Designing a minibinder against a Bacteroidota 5'-3'-deoxyribonucleotidase

How does a small protein grip a surface where oily side chains lie among acids, bases and amides? Covering the oily ones is favorable, but any polar group stripped of water needs a new partner. That is the problem posed by this site on a Bacteroidota 5'-3'-deoxyribonucleotidase, a stretch of loops and helices that our 70-residue binder meets mainly with three strands. Every structure and every effect on binding here is computed, not measured.

The target: MTLFVDMDEVLAETYLRHIELYNQDFGENLTVEECKGKEVWQVVPKERQKSIQNHANTIGFFRDLKPVKDSQEVMRELCDRYEVYIASAAMQFPYSLKEKSDWLDEHFPFIHWRKRILCGDKYILRGDVLIDDRSYNLEPFDGSTILFTSPHNIFQNGFERANNWQEIAEKLL

The starting binder: QRLEGLTVTVLEFSQGTVFIFANFKVDGQYKNVAMPLPPDASDEEKEAKRKEFMEMSAEELLKLAEKYNQ

A model of the two together, with the target as the first chain:
Amino acid sequence: MTLFVDMDEVLAETYLRHIELYNQDFGENLTVEECKGKEVWQVVPKERQKSIQNHANTIGFFRDLKPVKDSQEVMRELCDRYEVYIASAAMQFPYSLKEKSDWLDEHFPFIHWRKRILCGDKYILRGDVLIDDRSYNLEPFDGSTILFTSPHNIFQNGFERANNWQEIAEKLL
Amino acid sequence: QRLEGLTVTVLEFSQGTVFIFANFKVDGQYKNVAMPLPPDASDEEKEAKRKEFMEMSAEELLKLAEKYNQ
Repeated sequence: MTLFVDMDEVLAETYLRHIELYNQDFGENLTVEECKGKEVWQVVPKERQKSIQNHANTIGFFRDLKPVKDSQEVMRELCDRYEVYIASAAMQFPYSLKEKSDWLDEHFPFIHWRKRILCGDKYILRGDVLIDDRSYNLEPFDGSTILFTSPHNIFQNGFERANNWQEIAEKLL
Repeated sequence: QRLEGLTVTVLEFSQGTVFIFANFKVDGQYKNVAMPLPPDASDEEKEAKRKEFMEMSAEELLKLAEKYNQ
């Protein structure tokens, strides 16, 4: 069985990093509750929105991300049972390529480089399961899908969900 | 209204934000509720609220969704 696992918001806490940098840059105390159901940039004043949208072009943004709780332990167990690939739409932000590679070397060293897909479109991937936080990646996938819960998608319906890595383990292990 | 497949999770984020997050189906359609808890809620309070949600009817859950999913 072949699994595809997204990086942003599934393995790495990208959403929370946007909030953290916004609060540091503007002296604010923005919370996840205030952002829920939206992108972080959608809840701030218009003049600040481009600053948040540009975080992904900032050196260190991807390199310094925290892993999602329990993701490393569960991913290791999944690799013992299945063919596991990381699938990240990294070409959207070309400066991210080296940082994402280094980040995976640090946090997921057991994922062989042949199993790391840094791409644009994911819809051409053929496999059995896709774990992703974005409906636009799940909708065209020709296998089983799991929507991984992130603050931006908390109100999204129509997909089987996993709210954390323990729920992934219950489904797949 | 027919309730199916209710799961309730204490959804925690590293900034200390906590939701009681319910996922269920009503008449074949997926629905959810994300109700915030105070940041100082104890583990006992979180579990008690999770259990309270597990006992709710479809009508009660849909009412909470209207209130909190804004």

Each variant makes one swap in the binder and is compared with the incumbent, the best design so far.

1. Would ordering F13->Y, on the first strand, give us a better binder than we have now? Yes, a better one, by prediction. F13 lies against the target's V32 and P151, and tyrosine keeps that packing while also reaching L16. Binder T17 gains a hydrogen bond to the backbone of target E33, though some contacts elsewhere lapse. The new hydroxyl shows no hydrogen bond, so the benefit may come from better seating of the ring and its neighbors. This variant becomes the incumbent.

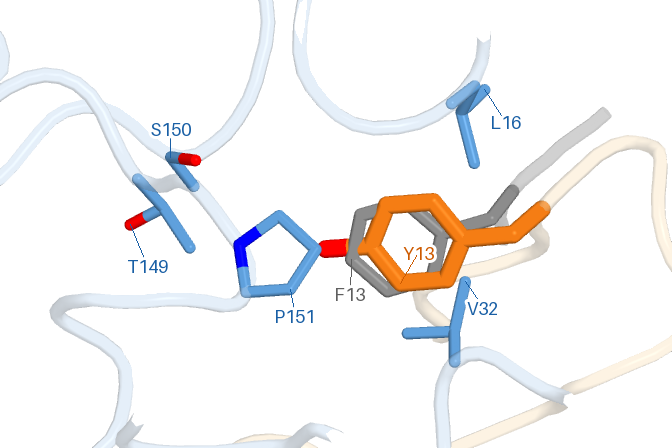
F13->Y beside target L16, V32 and P151, with the old side chain gray, the new one orange and the target's residues blue. The close-ups each come from a single predicted structure, whose polar contacts are dashed; some don't hold up in repeat predictions, and the text doesn't count them.

2. If we make K31->H, on the third strand, would you call the result stronger or weaker? Weaker, the prediction says. Both side chains merely graze target N157, so their own contacts explain little. Next door, however, binder Y30 loses its backbone hydrogen bond with target G158, suggesting that the swap unsettles the strand. We keep K31.

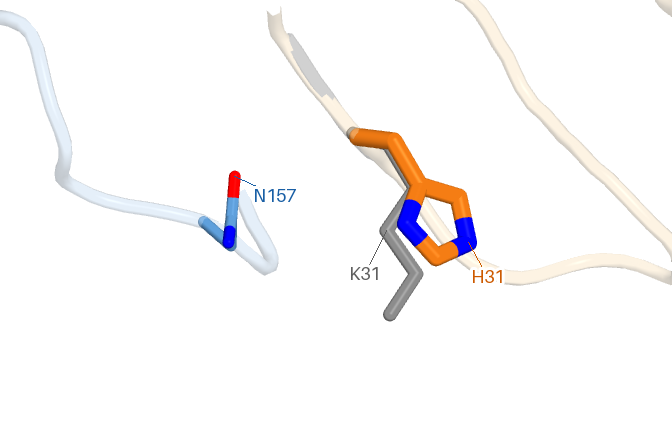
K31->H near target N157.

3. Does F21->K, on the second strand, do anything to binding at all? Yes, it is predicted to weaken it greatly. F21 nestles among the target's T149, I154, R161 and N163, whereas the lysine variant cannot be placed on the target reliably. We have probably removed a broad packing surface and brought a positive charge up to an arginine. F21 stays.

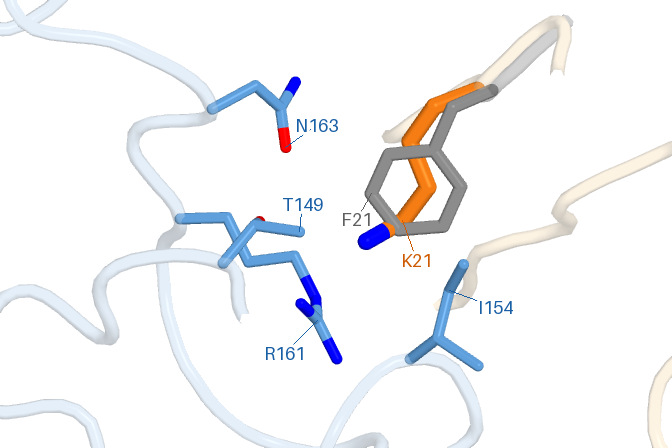
F21->K, laid onto the earlier design's pose, among target T149, I154, R161 and N163.

4. True or false: T7->K, on the first strand, changes binding very little. False; predicted binding improves. Threonine hardly reaches the target's E167, while the longer lysine lies along it and forms a salt bridge with target E170. A positive charge on a flexible arm seems well suited to this acidic patch, and K7 joins Y13 in the incumbent.

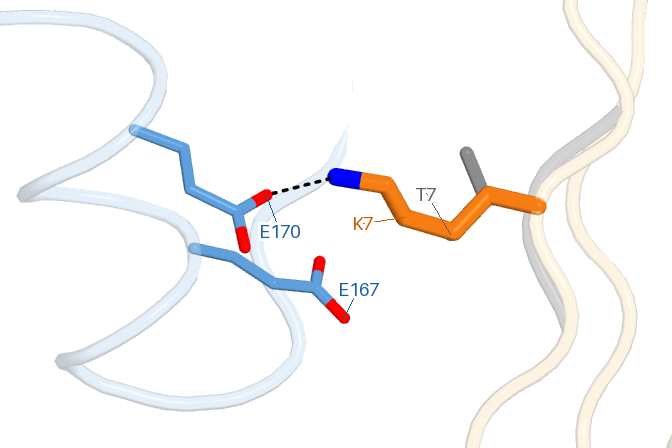
T7->K beside target E167 and E170.

5. Would K7->R, then, buy us a better binder? No, the computed result is about equivalent. Arginine still rests on target E167 and makes its salt bridge there instead of with E170, but it also approaches the positive K171 of the target. Either base appears to serve, with that repulsion perhaps cancelling any advantage for arginine. Lysine stays.

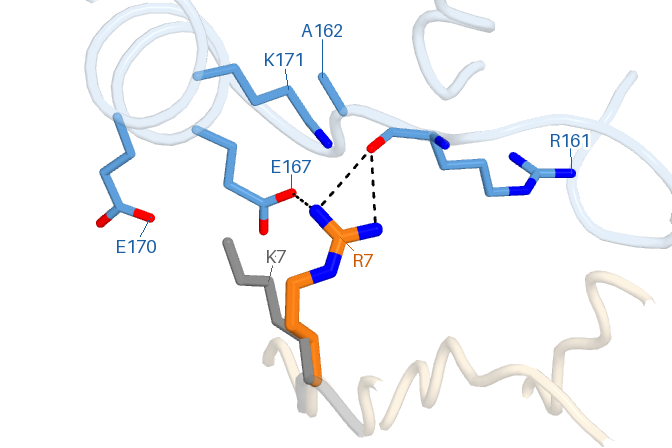
K7->R near target E167, E170 and K171.

6. Is the binder stronger or weaker with T17->K, on the second strand? Far weaker, as modelled. T17 sits against target V32 and E33, and with lysine there is no trustworthy bound arrangement to inspect. You might have hoped for a salt bridge to E33, but a nearby opposite charge is no guarantee. The spot may need a compact side chain, and threonine's branched shape also suits a strand. We keep T17.

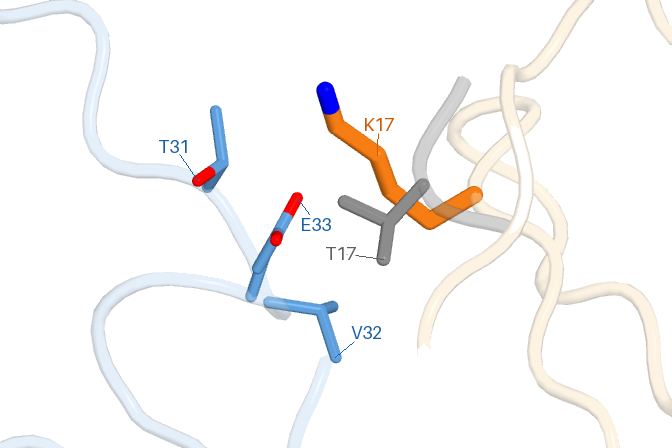
T17->K beside target T31, V32 and E33.

7. Does Q15->I, in the loop between the first two strands, matter to binding? Yes, predicted binding falls sharply. Q15 touches target I19 and hydrogen-bonds to the backbone of target L30; the isoleucine variant finds no convincing position on the target. Its side chain cannot hydrogen-bond, and its branching may sit awkwardly in a turn. The incumbent stands.

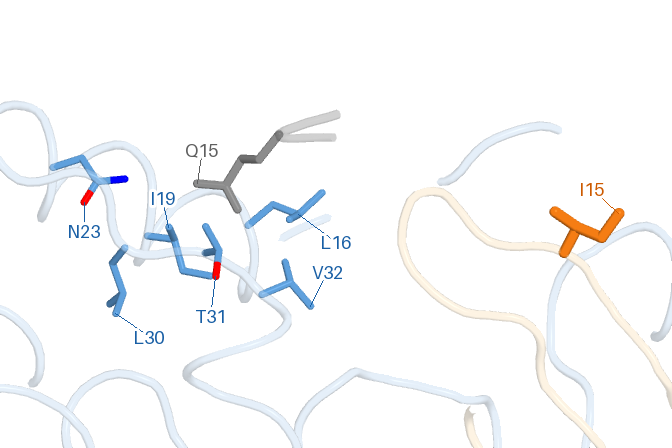
Q15->I, laid onto the earlier design's pose, near target I19 and L30.

8. True or false: N32->Q, on the third strand, leaves binding much as it was. False; binding is expected to deteriorate. N32 only brushes the target's loop from I154 to N157, along with R161. Glutamine reaches further, hydrogen-bonding to the I154 backbone and to R161. But binder T9 loses its hydrogen bond to target N163, and binder F21 loses contact with R161. The new contacts seem to come at the expense of more useful ones, so N32 remains.

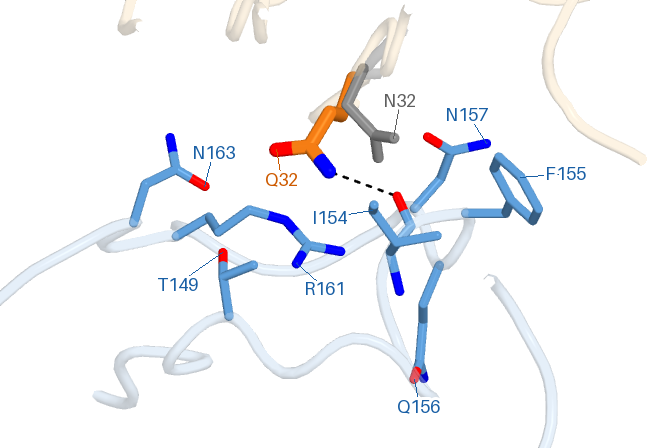
N32->Q among target I154, N157, R161 and N163.

9. Would we get a better binder by ordering N32->D? No, a much worse one, according to the prediction. Aspartate is the size of asparagine and might have paired with target R161, yet it drops even the light contact with that residue. The bond between binder Y30 and target G158 also goes, as does the salt bridge from binder K7. Perhaps this loop cannot accommodate an unpaired negative charge. We discard the swap.

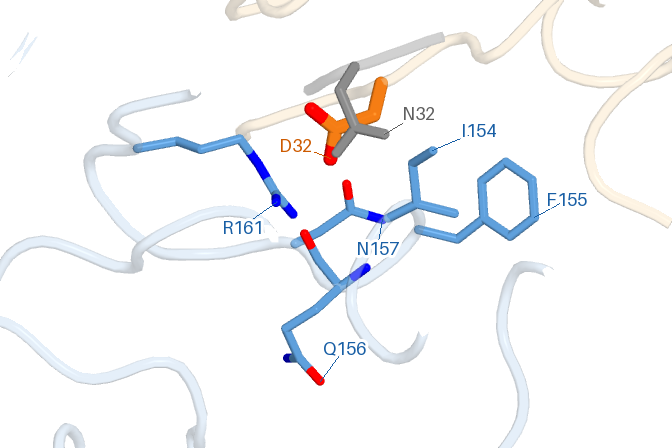
N32->D near target I154, F155, Q156, N157 and R161.

10. Make K7->M: stronger or weaker? Much weaker, by computation. Methionine lies against target E167 as lysine does, but cannot form the salt bridge to E170. With similar reach and no charge, it makes a useful comparison: since arginine holds up and methionine does not, the positive charge is probably what counts. K7 is retained.

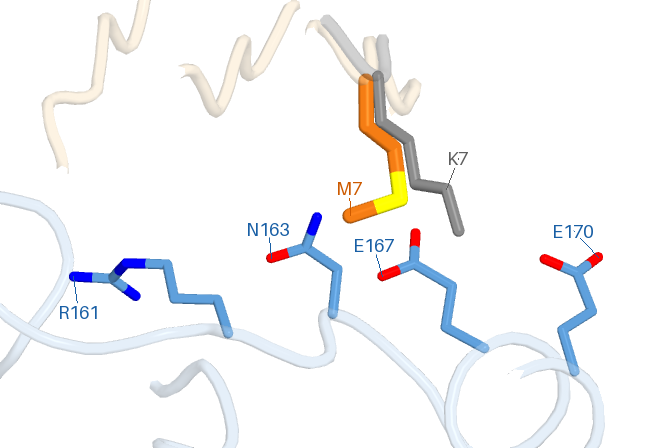
K7->M beside target E167 and E170.

11. Does F19->Y, on the second strand, have any effect on binding? Yes, it weakens predicted binding severely. F19 rests on target E33 and K36. Tyrosine keeps K36, touches target I154, and trades the packing on E33 for a hydrogen bond. Those contacts do not explain so large a loss, though the hydroxyl may cost more to pull from water than its bond repays. The swap that helps at position 13 is rejected here.

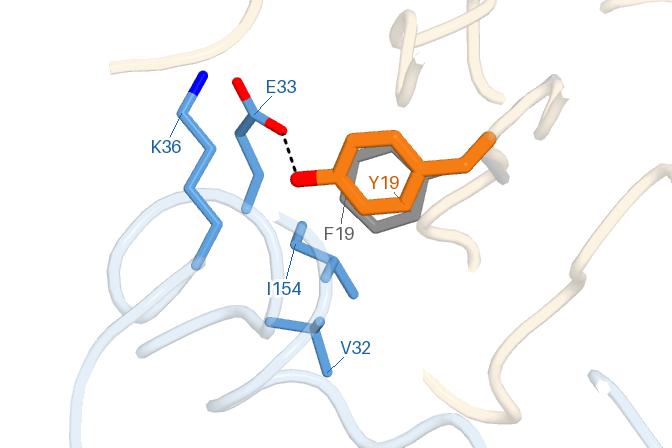
F19->Y among target E33, K36 and I154.

12. True or false: N32->L makes little difference. False; modelled binding deteriorates badly. Where asparagine sits lightly against the target's loop, leucine leaves the whole complex without a dependable pose. It is close in size and might have suited target I154 and F155, but it presumably offers nothing to the surrounding backbone and polar side chains. N32 stays.

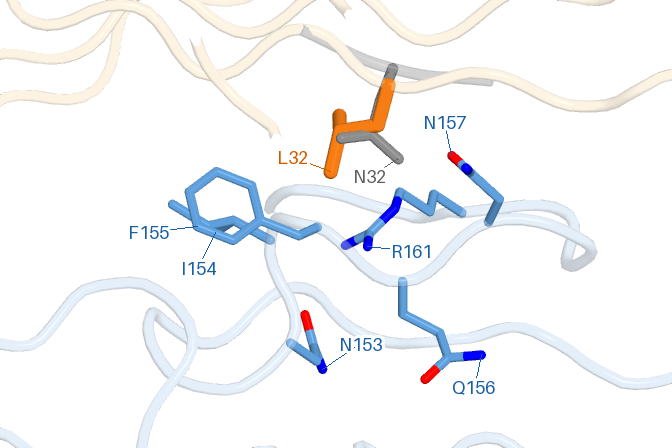
N32->L, laid onto the earlier design's pose, near target I154, F155, N157 and R161.

13. Would the more flexible N32->M give us a better binder? No, it is predicted to be far worse. Methionine presses on target I154 and R161, which asparagine barely reaches, but binder F21 loses its contact with R161, just as with glutamine. Taken together, the swaps here suggest a need for something short, polar and uncharged. We hold on to asparagine.

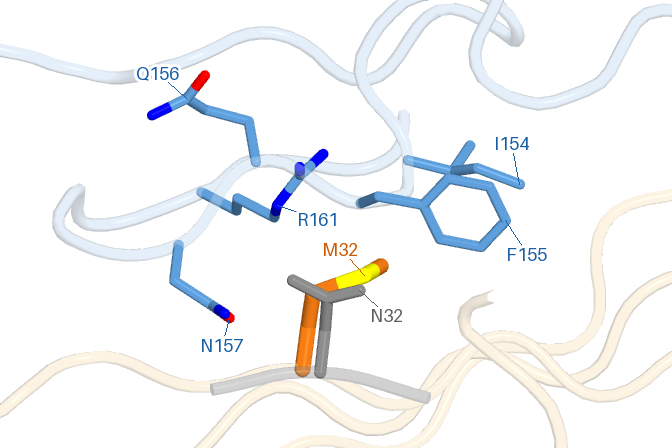
N32->M beside target I154 and R161.

14. If we put Q70->W at the binder's very end, is the result stronger or weaker? Weaker, in the calculation. Glutamine just skims target F155, whereas tryptophan settles against both F155 and K36. The contacts leave this loss unexplained, and remind us that touching more of the target need not help. Q70 is kept.

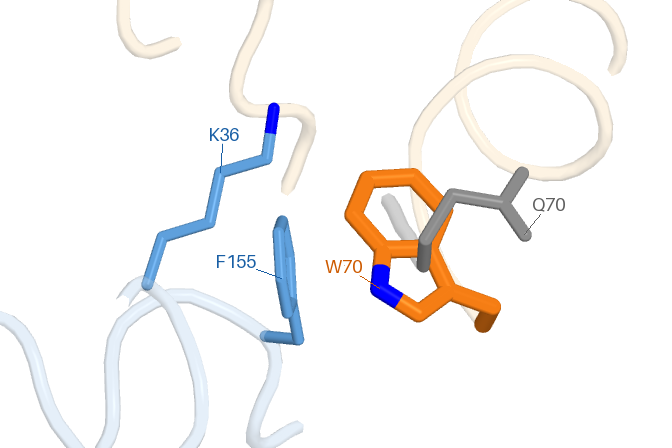
Q70->W beside target K36 and F155.

15. Does Q15->D do anything to binding? Yes, it is predicted to strengthen it. Aspartate gives up glutamine's contacts with target I19 and L30, tucks against target T31 and V32, and hydrogen-bonds to the V32 backbone. Binder N32 also gains a hydrogen bond to target R161. A short acceptor suits both a turn and an exposed backbone NH, which may be why it succeeds where isoleucine fails. D15 enters the incumbent alongside K7 and Y13.

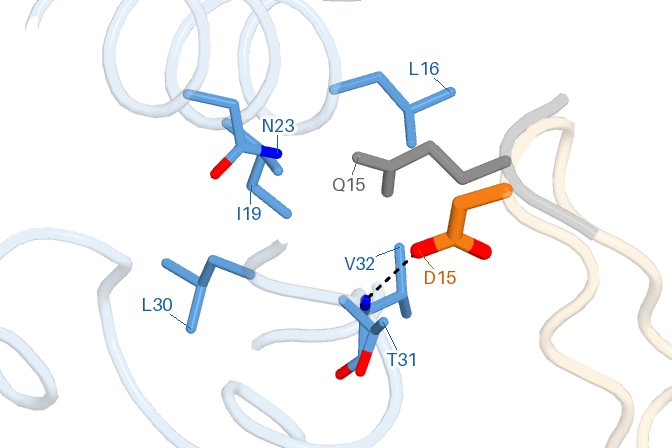
Q15->D near target I19, L30, T31 and V32.

16. True or false: N23->W, on the second strand, hardly alters binding. False; the prediction is a steep decline. Binder N23 hydrogen-bonds to target N163, and tryptophan abandons that bond to lean on target E160 and R161. Binder T9 loses its hydrogen bonds to target N163 and E167, and binder K7 comes off E167. The bulky ring apparently breaks up a polar network that the added packing cannot replace. We keep N23.

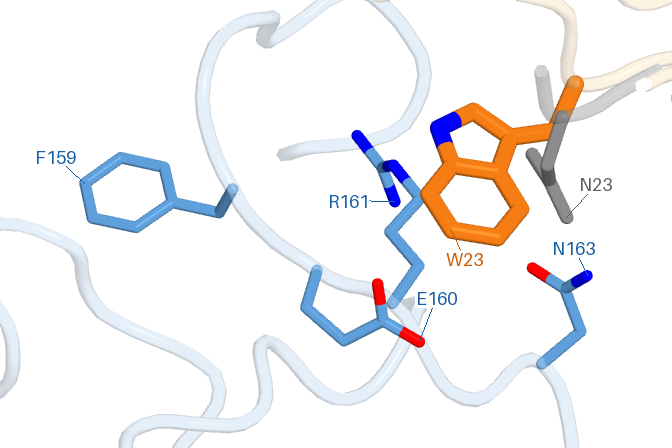
N23->W among target E160, R161 and N163.

17. Would ordering F19->L improve on what we have? No, we would expect an equivalent binder. In the incumbent, F19 touches target E33, K36 and I154. Leucine retains only K36, and binder A34 slips off I154 too, at little apparent cost. So the ring seems dispensable, and the trouble with tyrosine more likely lies in its hydroxyl or extra length. F19 stays.

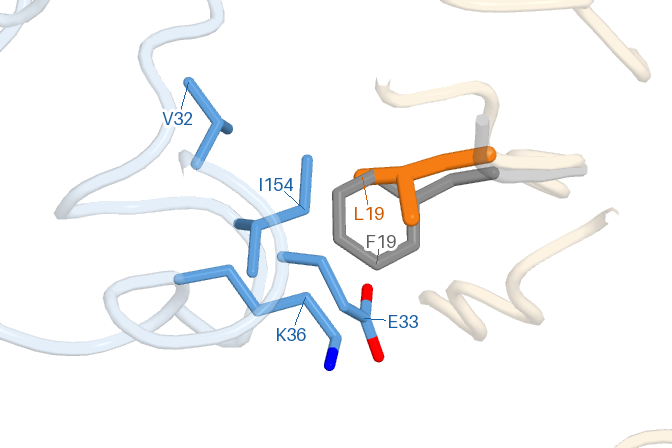
F19->L among target E33, K36 and I154.

18. With Y13->E, would you call the binder stronger or weaker? Far weaker, by prediction. Tyrosine spans target V32 and P151, while glutamate holds only V32. Nearby, binder D15 loses contact with target T31 and binder T17 loses its hydrogen bond to the target's E33 backbone. A charged group is probably a poor cover for this nonpolar patch, and Y13 remains.

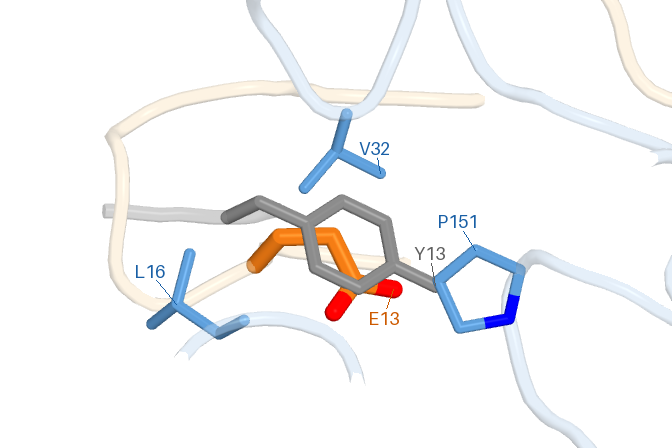
Y13->E near target L16, V32 and P151.

The best design overall carries T7->K, F13->Y and Q15->D. It is predicted to bind far better than the start, with a confidently modelled interface.

Its sequence: QRLEGLKVTVLEYSDGTVFIFANFKVDGQYKNVAMPLPPDASDEEKEAKRKEFMEMSAEELLKLAEKYNQ

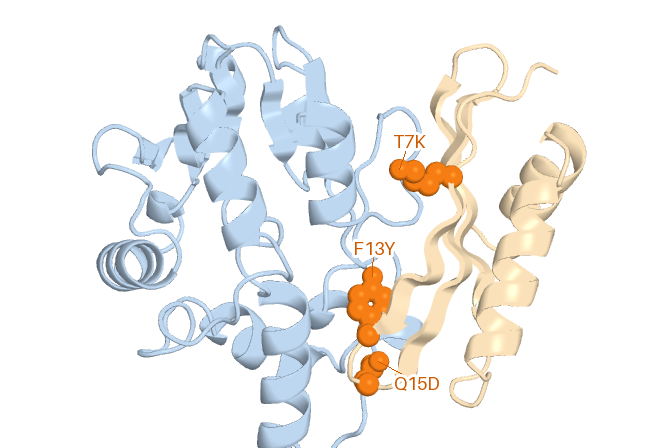
The whole final complex, with the target pale blue, the binder pale orange and the side chains that differ from the start as orange spheres.

So what does this target want from a binder? The predictions favor aromatic rings at binder position 13, preferably tyrosine over target V32 and P151, and at position 21, where phenylalanine meets target T149, I154, R161 and N163. Position 19 takes phenylalanine or leucine against target K36. Position 7 wants lysine or arginine near target E167 and E170, although the final model shows packing on E167 without the salt bridge, so the exact pairing is uncertain.

Elsewhere the predictions favor small polar side chains on the binder: D15 at the backbone of target V32, T17 against target V32 and E33, N23 bonding to target N163, and N32 bonding to target N157 and R161. Binder T9 and Y30 are never swapped, but their hydrogen bonds, to target N163 and E167 and to G158 respectively, lapse in several weaker variants and look worth preserving.

The predictions argue against lysine at binder positions 17 and 21, glutamate at 13, methionine at 7, isoleucine at 15, tyrosine at 19, histidine at 31, tryptophan at 23 or 70, and longer, oily or acidic side chains at 32. On this surface, always weigh a new contact against what the neighboring residues give up for it.